The target is a DUF503 domain-containing protein from Pseudomonadota.

Target sequence: MPFSRIDNLPEGTLDADVWVAVVSLHLPEAQSLKGRRALVHPIVERAAKAGFAAADLSKGDRWQRAELAFAAVGRPGSGLKDRLSLFVDDLSRDPRLALLDVALEER

Starting minibinder: SISPEALIKFAKLMLEEVKKGNLPSEEEGYRVFREIFDPEDEEEEKMAAKVFSELYKNLKELYEEMEEEEGEEEEEQ

In silico complex, binder last:
């Protein structure tokens, strides 16, 4: 069948997006690496409830700094970018978290 | 190790399969995830499992939605 493989992949079936937000936080109340983990863990749990995977990218002994990546896949028009952006913005409502930087990428 | 690039690479690989109408099993998906993620210690191992679990749920929901649309024939309930 000359078109079976190509014709089974119309442009519409390729319409799914990967979105990743990389977020840097200041944690003024953290007093140890364990304290940083205690602040980051609820963020990871909130991300999961919102439908996002969360990876703690933090390195080293800077316990008052955290770097996180949030990822999700979804269809264009599903509002994925907006939902991720809102999730990240809502992090700044917690006075224990100060949002230092956000990089949002479509892939 | 953990990076935004590893997350994107894994998500795209799995998404290509889902767009073809295939969802790799959890075992197959996790094997690929670990090859990309390459956890370096116990803490990374635990995080890898959690990250994979959430991404896989995300992909599975997408897969199930796409499967229903392809096979939908007015079936309700």
């Amino acid at each position: 069948m000359p078109f079976s493989r190509i014709d089974n992949l119309p442009e519409g079936t390729l319409d799914a997006d990967v979105w990743v937000a990389v977020v840097s936080l200041h944690l003024p109340e953290a007093q140890s690496l364990k304290g940083r983990r205690a602040l980051v863990h609820p963020i990871v749990e909130r991300a999961a409830k919102a439908g996002f995977a969360a990876a703690d990218l933090s390195k080293g002994d800077r316990w008052q700094r955290a770097e996180l990546a949030f990822a999700a896949v979804g269809r264009p028009g599903s509002g994925l970018k907006d939902r991720l952006s809102l999730f990240v913005d809502d992090l700044s409502r917690d006075p224990r978290l100060a949002l230092l930087d956000v990089a949002l990428e479509e892939r | 190790s953990i990076s935004p690039e590893a997350l994107i690479k894994f998500a795209k690989l799995m998404l290509e399969e889902v767009k073809k109408g295939n969802l790799p099993s959890e075992e197959e998906g996790y094997r690929v995830f670990r090859e990309i993620f390459d956890p370096e210690d116990e803490e990374e191992e635990k995080m890898a499992a959690k990250v994979f679990s959430e991404l896989y749920k995300n992909l599975k929901e997408l897969y199930e939605e796409m499967e229903e649309e392809e096979g939908e024939e007015e079936e309700e309930q």

All structures and outcomes here are computed predictions, and none has been tested by experiment.

The first design substitutes V to I at position 51, in the binder's third helix, where the valine rests on target A55. Compared with the template, the best design so far, this is predicted to reduce affinity sharply. I51 still meets A55, but binder N58 loses its hydrogen bond to the backbone of target V73. The extra carbon may nudge the helix out of register.

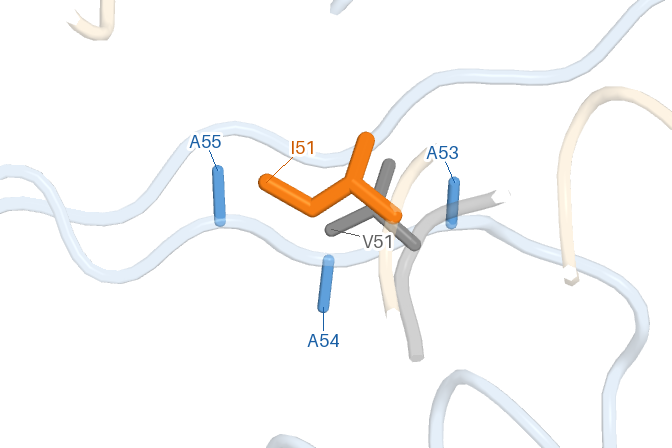
V to I at position 51 beside target A53, A54 and A55, with the old side chain gray, the new one orange and the target blue. Only one of the repeated predictions is pictured each time, with dashes for its possible hydrogen bonds; the text goes by what most predictions agree on, which may be fewer bonds.

Next come I to Q at position 8 and E to F at position 69. I8, in the first helix, lies against target V20 and R107, while E69 forms a salt bridge with target R75. The modelled binder grips less firmly than the template. Q8 retains only R107, F69 merely grazes R75, and binder K12 slips off R107. Either the lost hydrophobic contact or the lost charge pair could be responsible.

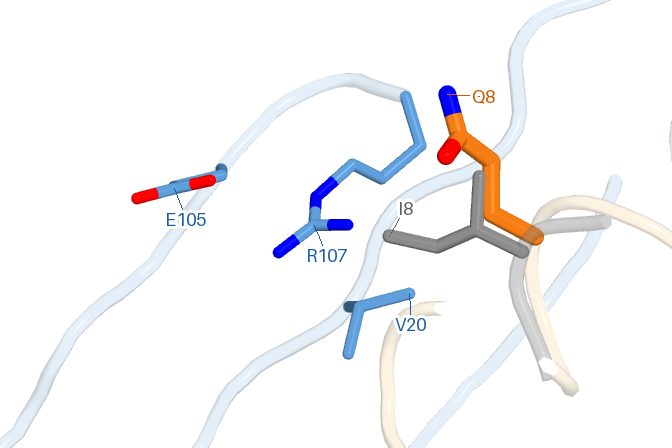
I to Q at position 8, with target V20, E105 and R107.

S to N at position 3 is paired with K to V at position 12. S3, in the opening loop, skims target L57, and K12 lies along target R107. In the prediction, this binder falls far short of the template. N3 stays peripheral, V12 scarcely reaches R107, and the binder shifts. Valine may be too short here, though the substitutions cannot be separated.

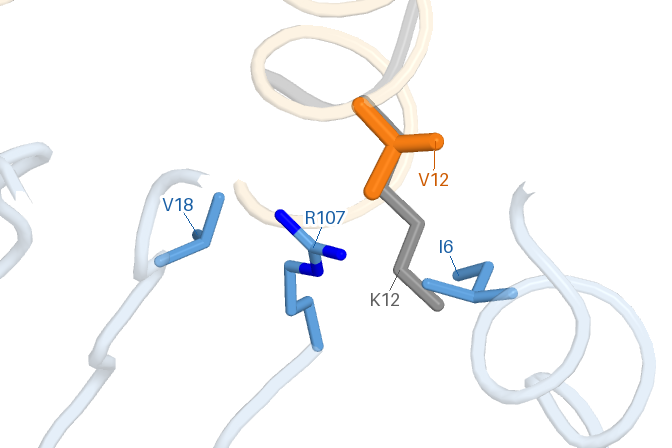
K to V at position 12, with target I6, V18 and R107.

K to W at position 12 replaces that same neighbor of target R107 on its own. The predicted outcome, relative to the template, is a loss. W12 touches target L14, V18 and R107 and hydrogen bonds to the R107 backbone, so the contacts do not explain the result.

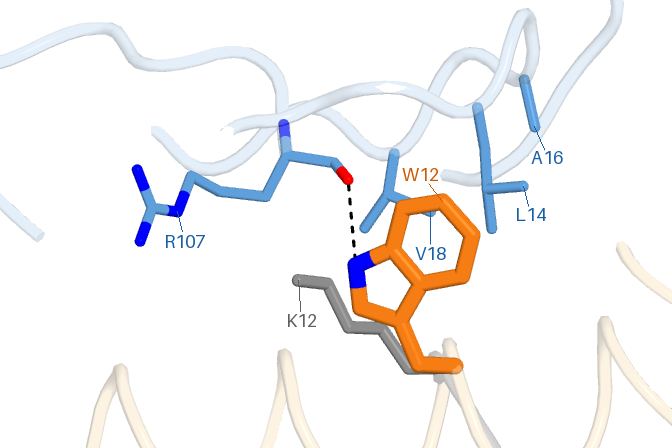
K to W at position 12, the old binder overlaid on the new pose, with target L14, A16, V18 and R107.

L to Q at position 62 changes a third-helix residue that sits against target V73. This is predicted to weaken binding greatly, and the binder can no longer be placed reliably. A polar amide is probably a poor partner for that valine.

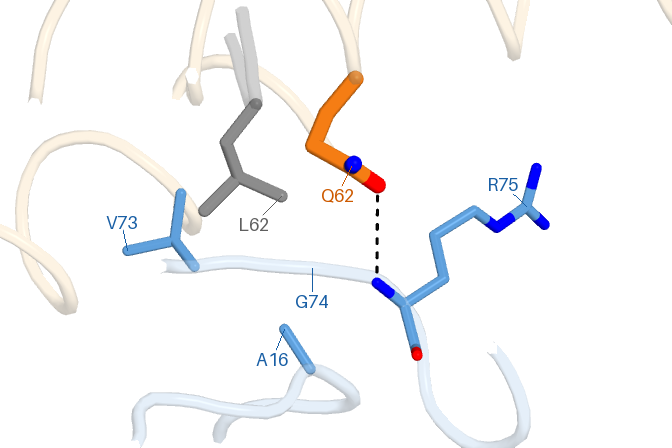
L to Q at position 62, with target A16, V73, G74 and R75.

Another design combines K to Y at position 19, where the first-helix lysine meets target L14, with L to I at position 62, beside target V73. It is expected to grip about as firmly as the template, which stays in place. Y19 hydrogen bonds to target D17 and I62 spans V73, G74 and R75, while the binder shifts and its I2 leaves target L57. Isoleucine plausibly preserves the aliphatic character that glutamine removed.

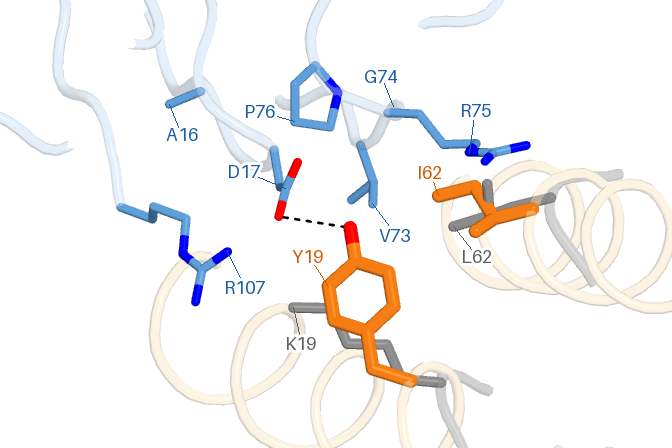
L to I at position 62 and K to Y at position 19, with target D17, V73, G74 and R75.

S to W at position 3 and L to F at position 62 replace a glancing contact with target L57 and the contact with V73. The binder bearing them is computed to underperform the template badly, with no dependable pose. Phenylalanine may crowd V73, but the tryptophan could also be at fault.

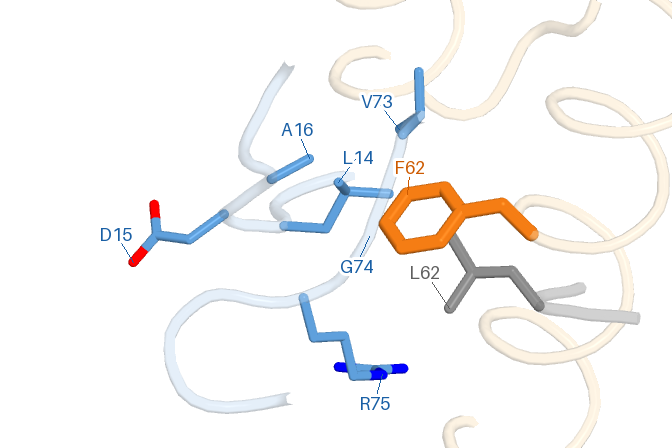
L to F at position 62, with target A16, V73, G74 and R75.

K to V at position 19 comes with E to F at position 69, altering the residues that meet target L14 and pair with R75. Against the template, the prediction is a heavy loss. V19 still touches L14, but F69 hardly engages R75. Both designs with F69 forfeit the salt bridge and lose ground, which suggests the acid matters without isolating it.

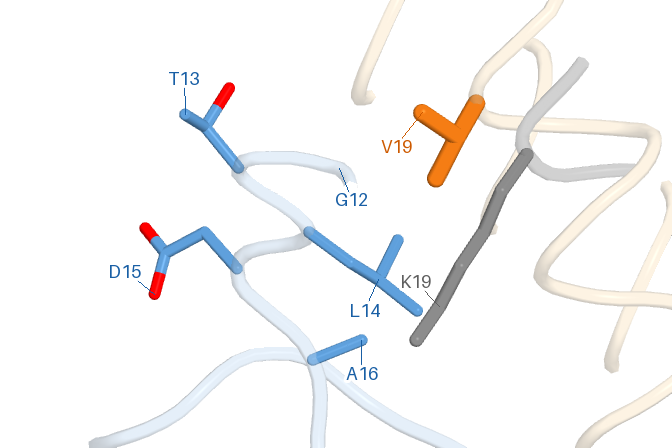
K to V at position 19, with target T13, L14 and D15.

V to I at position 51, over target A55, returns alongside M to A at position 66, where the third-helix methionine brushes target R75. The pair is predicted to lower affinity relative to the template. I51 covers target A54 and A55, and A66 meets L14, but binder E43 loses its salt bridge with target R37. The N58 bond to target V73 also disappears again, supporting the idea that isoleucine displaces the helix.

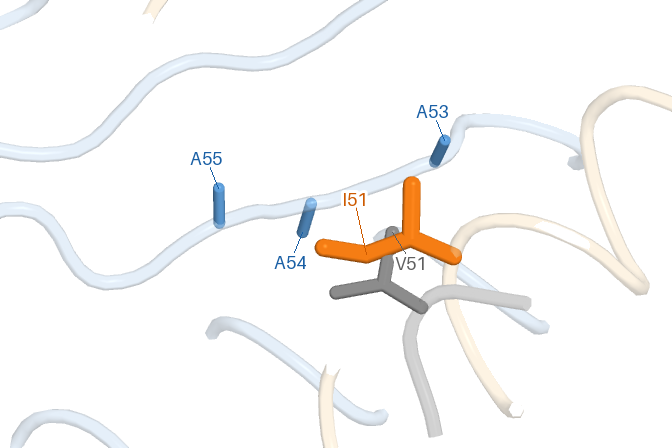
V to I at position 51, with target A53, A54 and A55.

The next substitutions are K to Y at position 12, alongside target R107, and K to L at position 50, a third-helix site loosely near target H41 and E45. The predicted grip is much weaker than the template's, and the pose is uncertain. Each removes a positive charge from a binder already rich in acids, but their contributions are unresolved.

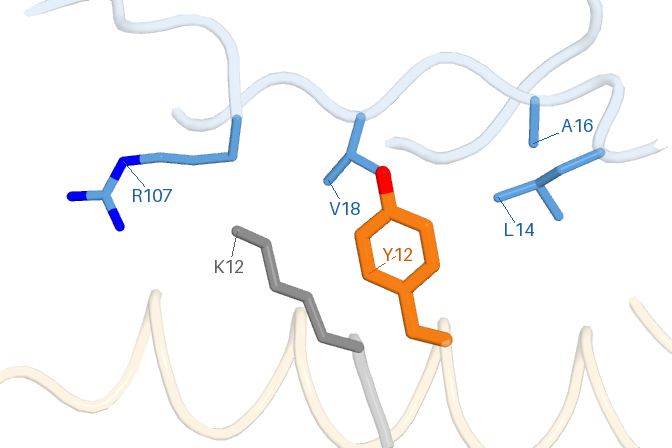
K to Y at position 12, with target L14, A16, V18 and R107.

K to S at position 19 changes only the lysine that meets target L14. This binder is predicted to perform far below the template. It shifts, and S19 ends up against target L9. Since the design with tyrosine here held level and the one with valine did not, reach toward this target loop may matter.

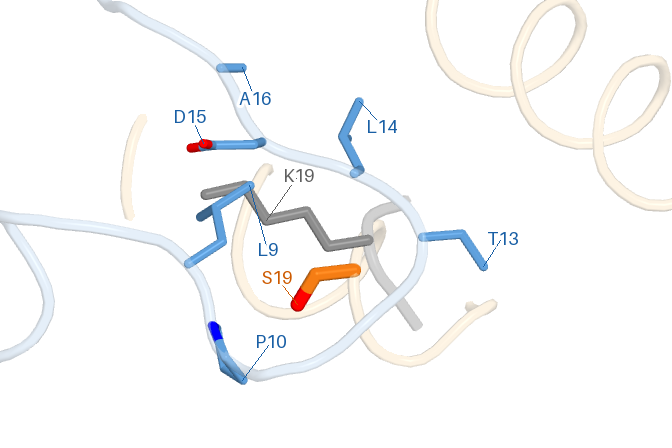
K to S at position 19, with target L9, L14 and D15.

I to V at position 8 is joined by M to Q at position 47. I8 touches target V20 and R107, and M47, in the third helix, lies across target A55 and D56. The computed outcome is a gain over the template. V8 keeps only R107, Q47 hydrogen bonds to the D56 backbone, and binder K12 gains a bond to the R107 backbone. An amide suits exposed backbone, and the smaller valine may let the first helix settle, though neither can be credited alone. Both carry forward in the new template.

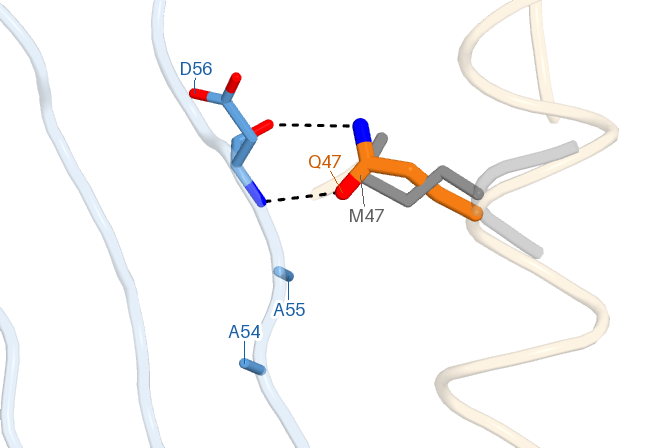
M to Q at position 47, with target A54, A55 and D56.

On this template, K to V at position 19 accompanies N to T at position 58. K19 now only skirts target P10 and L14, while N58, in the third helix, touches target A72 and V73 and bonds to the V73 backbone. The substitutions are predicted to reduce affinity. V19 stays marginal, and T58 bonds to the backbone of target G51 instead. The binder shifts and picks up target F3, which apparently does not compensate for the shorter side chains.

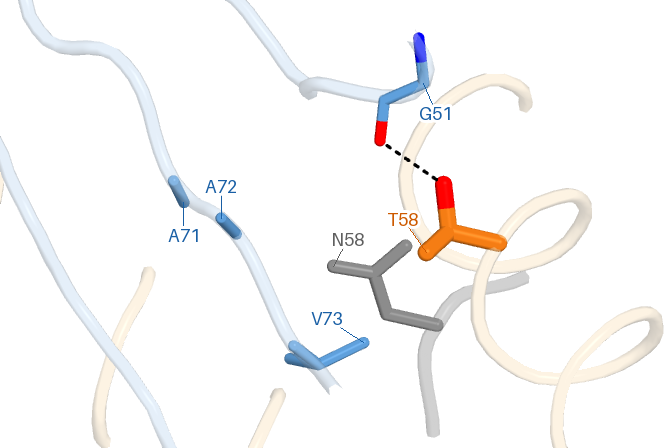
N to T at position 58, with target G51, A72 and V73.

L to W at position 15 is combined with Y to M at position 63. L15, in the first helix, nestles against target A16 and V73, whereas Y63 has no consistent partner. The modelled binder holds on far less firmly than the template. W15 lies against target D15 and A16, leaving V73 as the pose moves, and M63 stays unengaged. The indole may be too bulky, although losing the tyrosine could affect the binder's own fold.

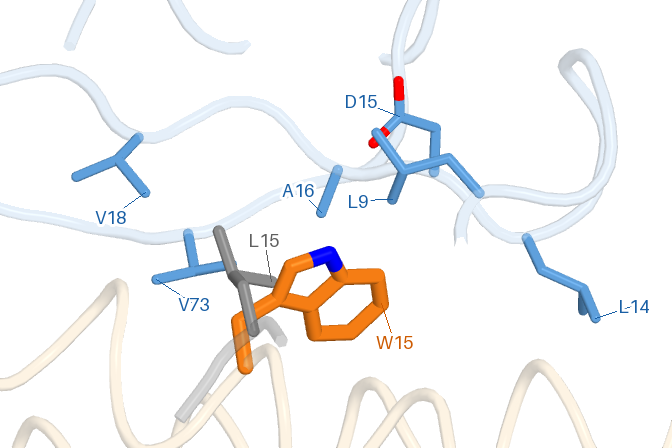
L to W at position 15, with target D15, A16 and V73.

L to Y at position 23 alters a binder loop residue with no lasting target contact, and N to F at position 58 replaces the asparagine bonded to target V73. This design is expected to trail the template by a wide margin, and its placement is unreliable. Phenylalanine cannot make that side-chain hydrogen bond, a plausible cause, though Y23 may contribute.

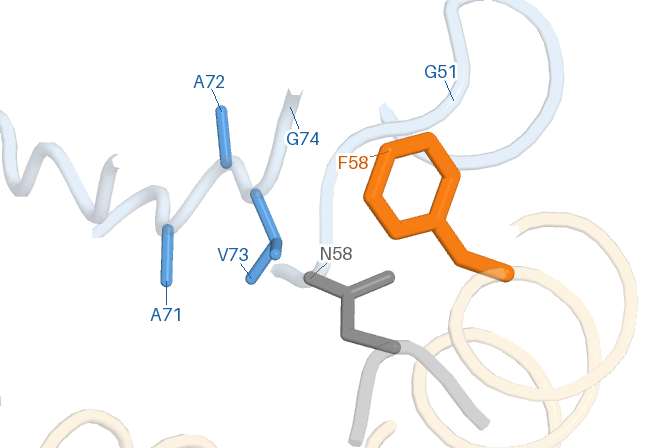
N to F at position 58, with target G51, A72, V73 and G74.

F to L at position 33 falls in the second helix, without regular contact with the target. The predicted result is a gain on the template. L33 also stays off the interface, while binder E54 gains contact with target F52 and binder V51 leaves target A55. The effect is presumably indirect, perhaps through how the binder's helices fit together. This design becomes the template.

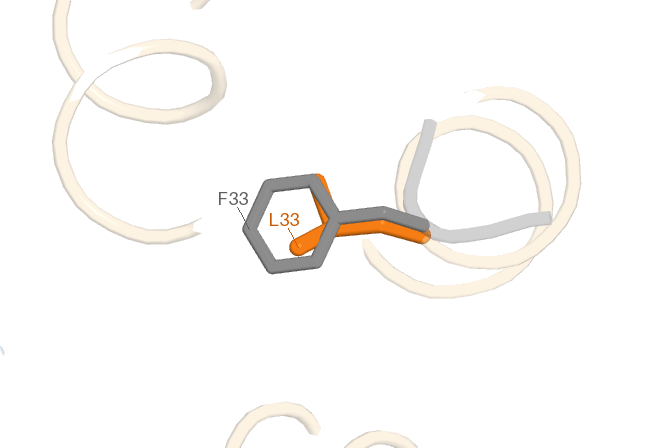
F to L at position 33, with no target residue near enough to draw.

M to W at position 66 replaces a side chain that now just brushes target L14. It is predicted to preserve affinity. W66 lies against target T13 and L14, so there seems to be room for the ring but little benefit. The template is unchanged.

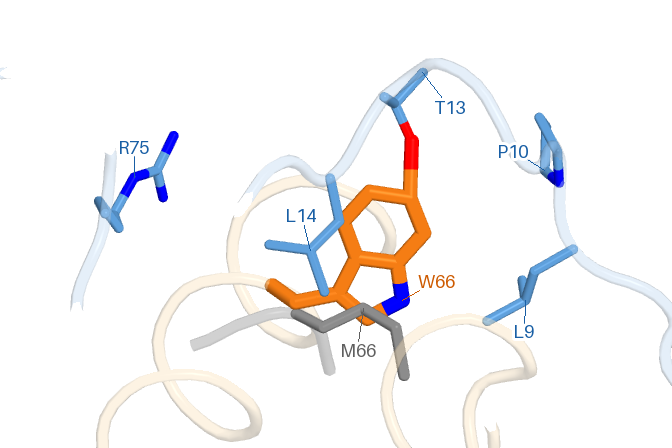
M to W at position 66, with target T13, L14 and R75.

M to W at position 66, near target L14, is then paired with E to V at position 54, where the third-helix glutamate lies over target A48, F52 and A53. The resulting binder is computed to grip more firmly than the template. V54 keeps those neighbors and adds G51, while W66 rests on L14. Because tryptophan alone was neutral, valine probably drives the gain, sparing a carboxylate from a largely nonpolar patch. Both substitutions enter the template.

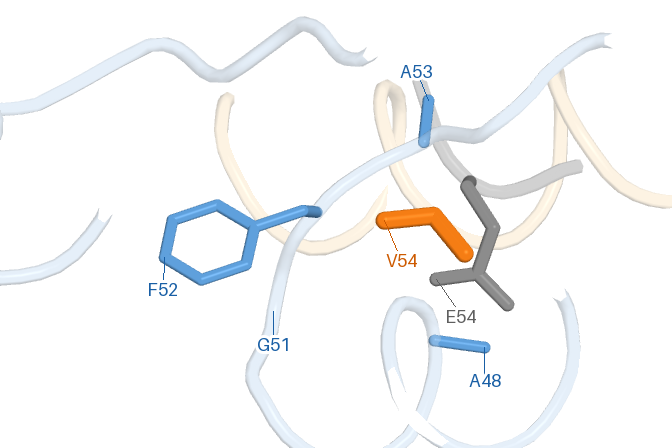
E to V at position 54, with target A48, G51, F52 and A53.

A to R at position 11 and W to D at position 66 replace a first-helix contact with target V18 and the contact with L14. In the model, this binder fares far worse than the template and finds no convincing pose. Both put charge against hydrophobic residues, and arginine may not fit where alanine did, so either could be responsible.

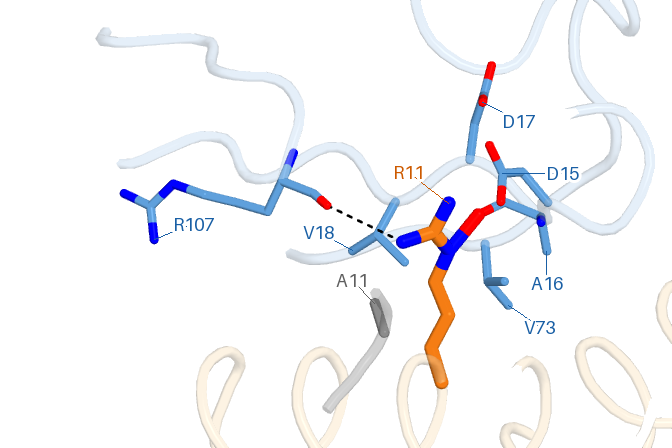
A to R at position 11, with target A16, V18 and R107.

The best design overall carries I to V at position 8, F to L at position 33, M to Q at position 47, E to V at position 54 and M to W at position 66. It has a confidently modelled interface and is predicted to bind far better than the starting binder.

Final sequence: SISPEALVKFAKLMLEEVKKGNLPSEEEGYRVLREIFDPEDEEEEKQAAKVFSVLYKNLKELYEEWEEEEGEEEEEQ

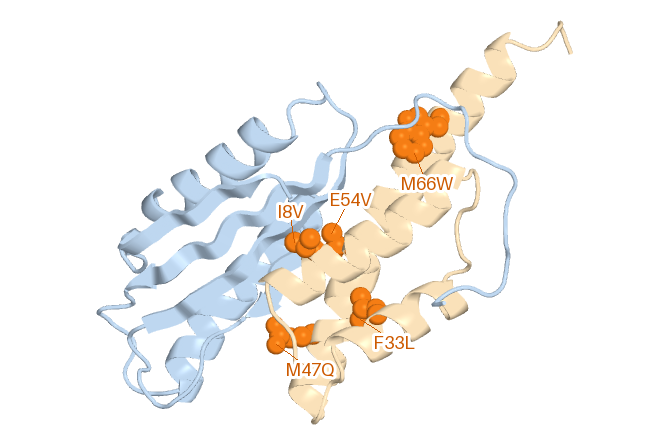
The final complex, with the target pale blue, the binder pale orange and the substituted side chains as orange spheres.

The predictions favor modest hydrophobic side chains on the binder's first and third helices: valine at 54 over target A48 and G51 to A53, leucine or perhaps isoleucine at 62 near V73 and R75, alanine at 11 against V18, and leucine at 15 against A16 and V73. Valine at 8 beside target R107 and leucine at 33, away from the interface, also belong to the preferred combination, while tryptophan at 66 is tolerated beside target L14.

Around these, the predictions favor polar side chains with enough reach. Binder Q47, N58 and K12 bond to the target backbone at D56, at G51 and V73, and at R107, respectively. Binder K19 pairs with target D15, K50 with E45, and E65 and E69 with R75. The clearest things to avoid, each tested alone, are isoleucine at 51, glutamine at 62, serine at 19 and tryptophan at 12. Evidence from paired substitutions also cautions against aromatic rings at 15, 58, 62 and 69, and against charges facing target V18 and L14 from positions 11 and 66.